The target is antigen WC1.1-like isoform X1, from the bony fish group Euteleosteomorpha, and the sequence used here may cover only part of the protein. Its binding site combines strands, loops and short helical stretches, with hydrophobic and charged side chains interspersed.

Target sequence: MASRCAGILEMKNQREWRPVHASSFEWDQDATAAVCRQLDCGSAVSTFEIGHQYLGRPVWLINMSCVQSKSELKKCLTGDAFSSDSREIICSDLLTQPNISSFSTDGVSRAKQQGFQVLEGSNFTITCSIKPHFPGGSFTLTFTTSNTAQNYTLPAVNHYTHFLFSAADHTHRGEYRCVYRIYFFGLNFSSESQPLHLTIGGNFTKNQTQKSDTDSLNILTLQE

Starting design, a 64-residue minibinder: PMPADWHLTPEYLDLQARADGGNPADRLAFLRALRAWAEANRPDYPPDDDDEDDDPLRLFFPRL

All structures and outcomes below are a model's predictions, plausible but never measured. In the starting design, the binder's two helices lie against the target's I50, P135 and Y183 to F185. A long acidic loop then leads to a short binder strand, which pairs with the target's backbone from I8 to K12. Each step mutates the best design so far, called the parent.

## Step 1: F60Y

With F60Y in place, the binder's hold on the target is predicted to stay the same. Position 60 sits in the binder's strand and forms a backbone hydrogen bond with the target's I8. Tyrosine keeps that bond, and its hydroxyl finds no steady partner. The parent stays.

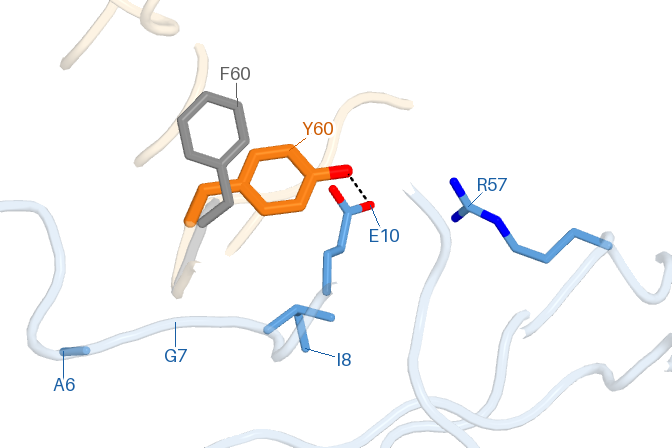
F60Y near the target's G7, I8 and E10, with the old side chain in gray, the new one in orange and target residues in blue. The close-ups each come from a single predicted structure, whose polar contacts are dashed; the text follows the consensus of the predictions, so the two can differ.

## Step 2: L59M

Benchmarked against the parent, the L59M variant ranks about equally for predicted binding. This strand leucine nestles among the target's R4 to G7, L9, L39 and I89. Methionine keeps these neighbors and adds I8, while binder F60 reaches the target's E10. The largely hydrophobic pocket seems to accept either flexible or branched nonpolar side chains, and leucine remains.

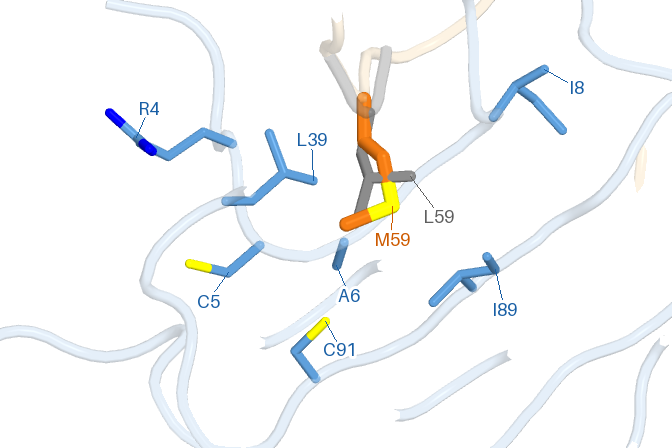
L59M among the target's C5, A6, I8, L39 and I89.

## Step 3: R42D

By the model's reckoning, the R42D variant is a stronger binder than the parent. In the loop after the binder's second helix, arginine rests against the target's P132 and H133. Aspartate keeps those contacts and adds a hydrogen bond to H133 and a salt bridge with the target's R4. Replacing a positive charge near R4 with a negative one probably explains the gain, even though binder L31 slips off the target's I50. R42D is carried forward.

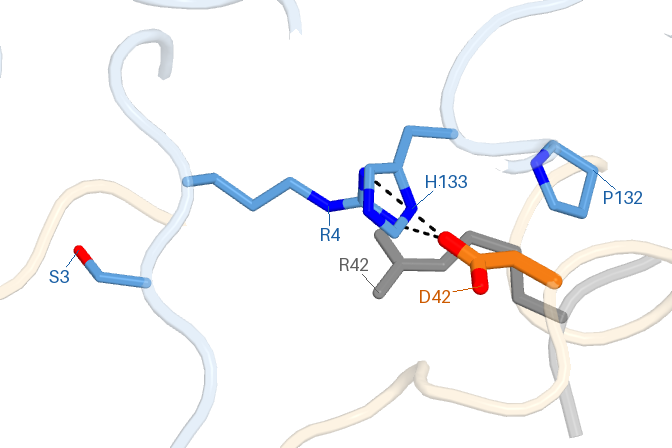
R42D beside the target's R4, P132 and H133.

## Step 4: D51E and F61W

For D51E with F61W, the computed result is essentially unaltered binding. Position 51, in the acidic loop, has no lasting target contact with either side chain. Just past the strand, binder F61 leans on the target's G7, whereas tryptophan meets F134 and hydrogen-bonds to the backbone of A6. The pair changes the contacts without a net benefit, and neither mutation is kept.

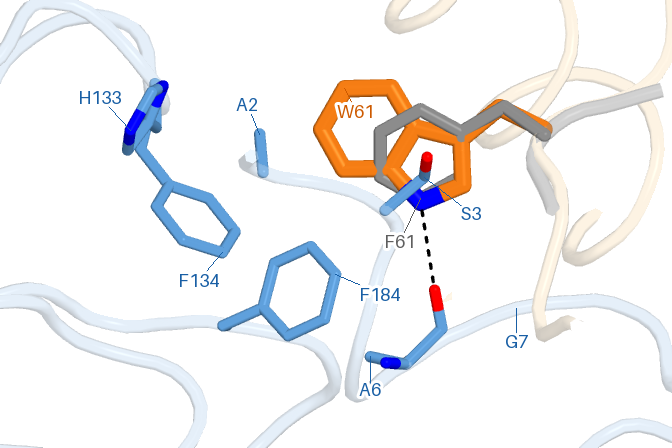
F61W near the target's A6, G7 and F134.

## Step 5: L31Y and R32Q

When L31Y and R32Q are both present, the binder's hold is expected to loosen. On the second helix, L31 fits against the target's I8 and F185. Tyrosine also reaches G7 and I50 and hydrogen-bonds to E88. Binder R32 only grazes the target's Q53 and Y54, and glutamine grazes Q53.

Added contacts therefore do not guarantee a better design. The larger ring may crowd a spot suited to leucine, but the two mutations cannot be separated here. Both are dropped.

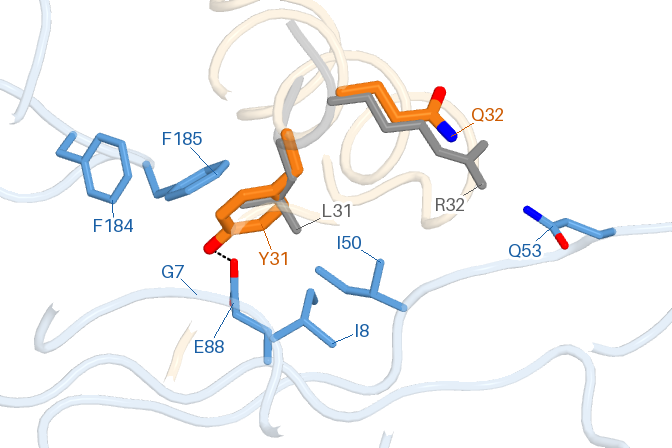
L31Y and R32Q with the target's I8, I50, Q53, E88 and F185.

## Step 6: F30Y

Set against the parent, F30Y comes out about level in predicted binding. Phenylalanine on the second helix lies against the target's F184, and tyrosine touches both F184 and F185. Small gains appear elsewhere, including a hydrogen bond from binder Q16 to the backbone of the target's Y183. Either ring appears to suit this aromatic patch, and F30 stays.

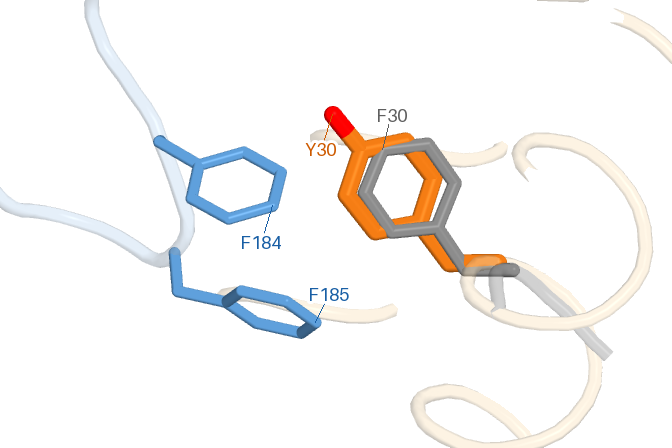
F30Y against the target's F184 and F185.

## Step 7: D50I

The model rates the D50I variant about as good a binder as the parent. Neither aspartate nor isoleucine at this loop position holds a steady target contact, so the added hydrophobic surface presumably has nothing to settle against. Binder F61 picks up the target's R4, with no evident benefit. The parent is unchanged.

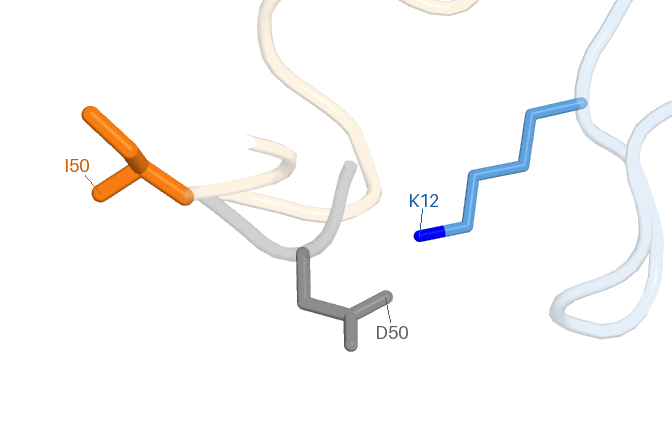
D50I near the target's K12.

## Step 8: D48E

The calculation for D48E gives much the same binding. The loop aspartate just brushes the target's M1, and the longer glutamate has no regular partner. The charge is preserved and little contact is at stake, which fits the outcome. D48E is not adopted.

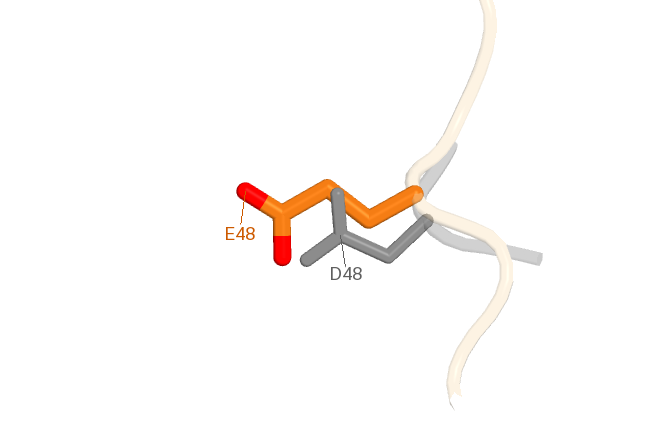
D48E, with no target residue close enough to be drawn.

## Step 9: Y12W

Given Y12W, the binder's grip is predicted to hold steady. Both rings, on the first helix, rest on the target's P135, a typical pairing of aromatic and proline. Elsewhere, binder R27 gains contact with the target's I50 and E88, while binder W6 leaves P135. The larger ring seems only to redistribute contacts, so Y12 remains.

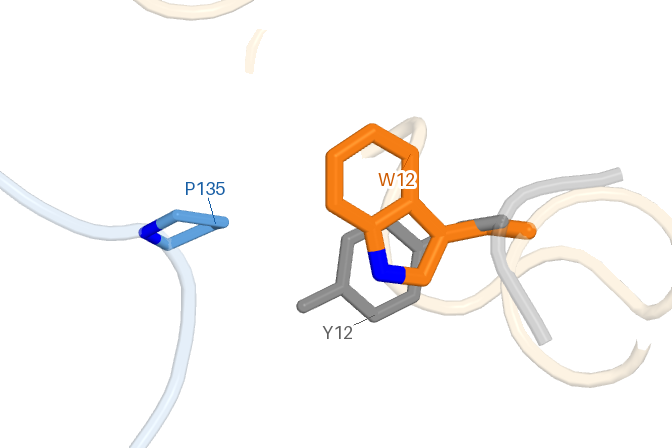
Y12W beside the target's P135.

## Step 10: D42W and Y45W

Compared with the parent, the variant carrying D42W and Y45W ranks lower for predicted binding. Tryptophan at loop position 42 still touches the target's P132 and H133 and reaches M1 and H159, but gives up the R4 salt bridge and the H133 hydrogen bond. At position 45, contact shifts from the target's R4 to M1. Binder W37 also loses P132 and H133.

Bulk appears to be a poor substitute for polar pairing here, consistent with step 3, though neither mutation can be blamed alone. Both are discarded.

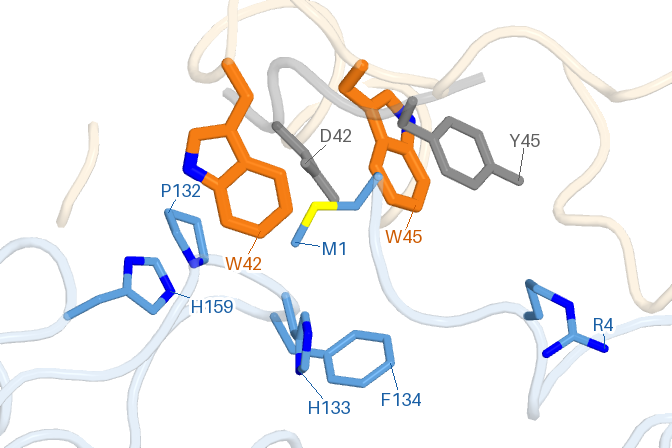
D42W and Y45W near the target's M1, R4, P132, H133 and H159.

## Step 11: D55N and F60R

In the model's estimate, D55N with F60R makes a stronger binder than the parent. Just before the strand, D55 only skims the target's W17, Q38 and L39, whereas asparagine hydrogen-bonds to the backbone of Q38. Its amide can donate a hydrogen bond, which a charged aspartate cannot. Arginine at 60 keeps the backbone bond to the target's I8, as phenylalanine and tyrosine do, and binder R27 and L31 gain contact with the target's I50.

The new hydrogen bond is a plausible cause, but neither mutation is tested alone. Both enter the parent.

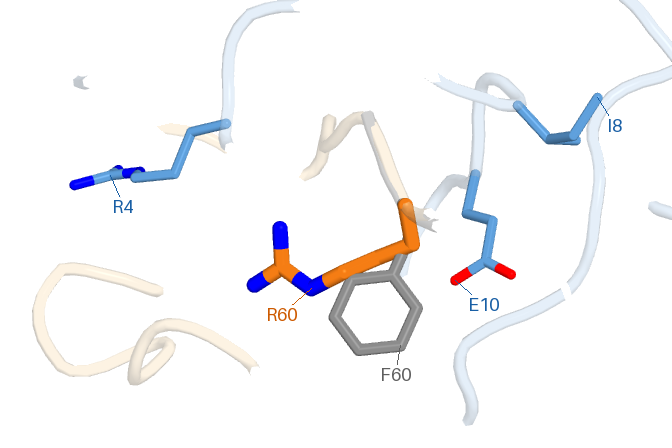
F60R near the target's R4, I8 and E10.

## Step 12: R32H

R32H is computed to leave binding about where it is. Arginine on the second helix makes glancing contact with the target's Q53, and histidine does the same with H52. This position seems peripheral, which points tentatively to L31Y as the problem in step 5. R32 is retained.

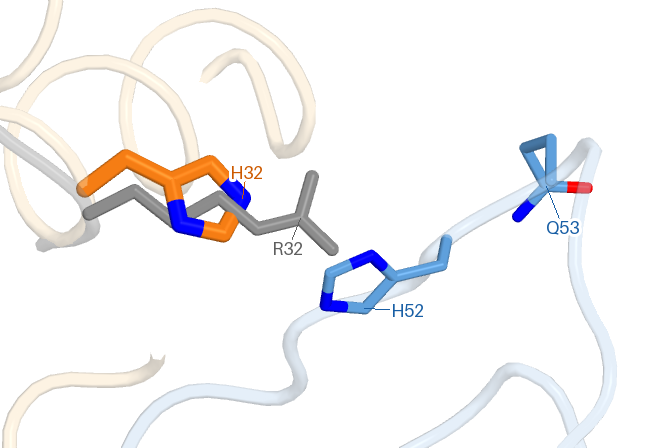
R32H near the target's H52 and Q53.

## Step 13: L28S

Once L28S is introduced, the binder's hold is predicted to weaken. Leucine on the second helix presses against the target's I50, while serine scarcely reaches I50, G51 and H52. A small polar side chain probably leaves that hydrophobic surface poorly covered, and new contacts from binder R27 and L31 to the target's E88 do not compensate. L28 stays.

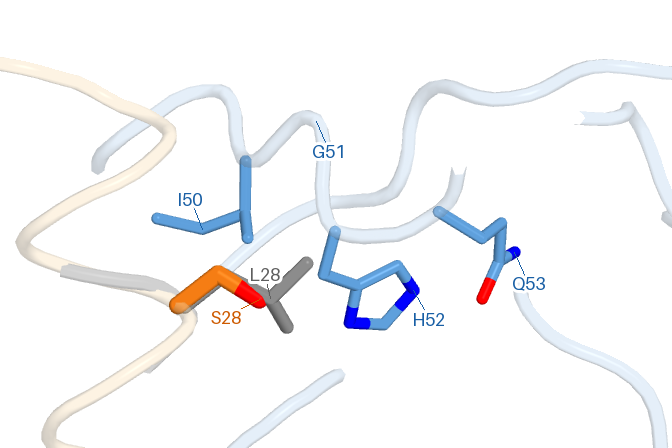
L28S beside the target's I50, G51 and H52.

## Step 14: A33G

Benchmarked against the parent, A33G ranks higher for predicted binding. Neither residue at this position in the second helix makes steady target contact, so local contacts do not explain the result. Elsewhere, the binder's loop gathers around the target's R4: D42 regains a salt bridge that had lapsed, D44 forms a backbone hydrogen bond, and P46 moves into contact. Binder W6 and Y12 meanwhile leave the target's P135.

Glycine usually destabilizes a helix, but here it may let the following loop settle differently. A33G is carried forward.

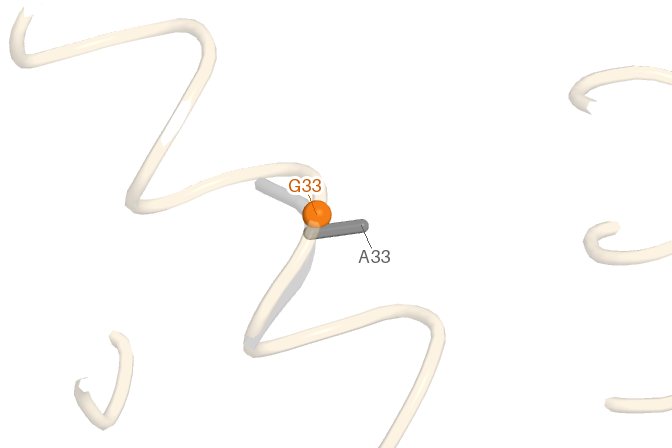
A33G, with no target residue close enough to be drawn.

## Step 15: D51E

By the model's reckoning, D51E alone binds about as well as the parent. Aspartate and glutamate at this loop position both make only marginal contact with the target's K12. The extra length secures no salt bridge, and D51 remains.

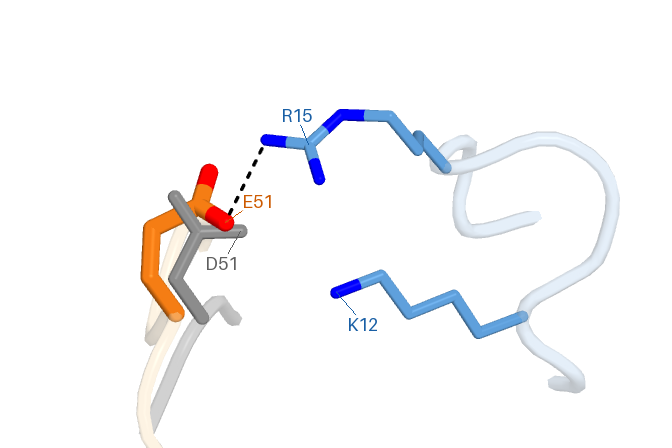
D51E near the target's K12 and R15.

## Step 16: R27M and D48Q

For R27M with D48Q, the computed result is weaker binding. On the second helix, R27 lies along the target's F48, I50 and F185 and forms a salt bridge with E88. Methionine preserves the nonpolar contacts but cannot pair with that charge. In the loop, glutamine loses the faint contact of D48 with the target's W17. Other losses include the salt bridge from binder D42 to the target's R4.

Losing the E88 pairing is a likely cause, although D48Q also removes a charge and may contribute. Neither mutation is kept.

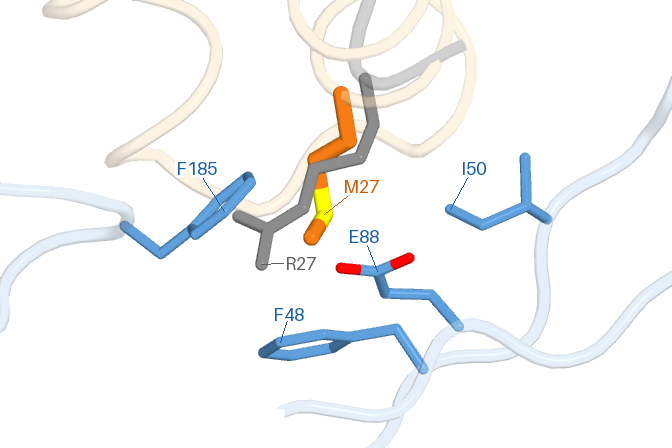
R27M with the target's F48, I50, E88 and F185.

## The resulting design and what the target wants

The best design is the one from step 14, carrying A33G, R42D, D55N and F60R. It ranks far above the start for predicted binding, and the model is confident in its interface.

Final sequence: PMPADWHLTPEYLDLQARADGGNPADRLAFLRGLRAWAEANDPDYPPDDDDEDDNPLRLRFPRL

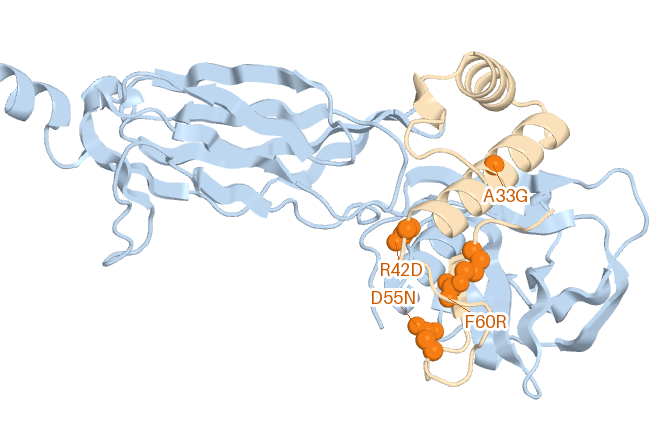
The final complex, with the target in pale blue, the binder in pale orange and side chains that differ from the start as orange spheres.

The predictions favor a hydrophobic face on the binder's second helix. That means leucine at 28 and 31 over the target's I50 and I8, phenylalanine or tyrosine at 30 against F184 and F185, and the untested L34 and W37 around P135. The binder's strand pairs through its backbone, with L57 and either leucine or methionine at 59 supplying nonpolar contact, and R58 meeting the target's E10.

Around this core, the predictions favor matched polar groups: binder R27 for the target's E88, and aspartate at 42 for its R4. They also favor N55, bonded to the backbone of the target's Q38, together with R60, and glycine at 33 for less clear reasons.

They argue against a small polar residue at 28 and, on the evidence of paired mutations only, against tyrosine at 31, tryptophans at 42 and 45, and removing the charge at 27. Single substitutions at the loosely engaged binder positions 32, 48, 50 and 51 make little predicted difference.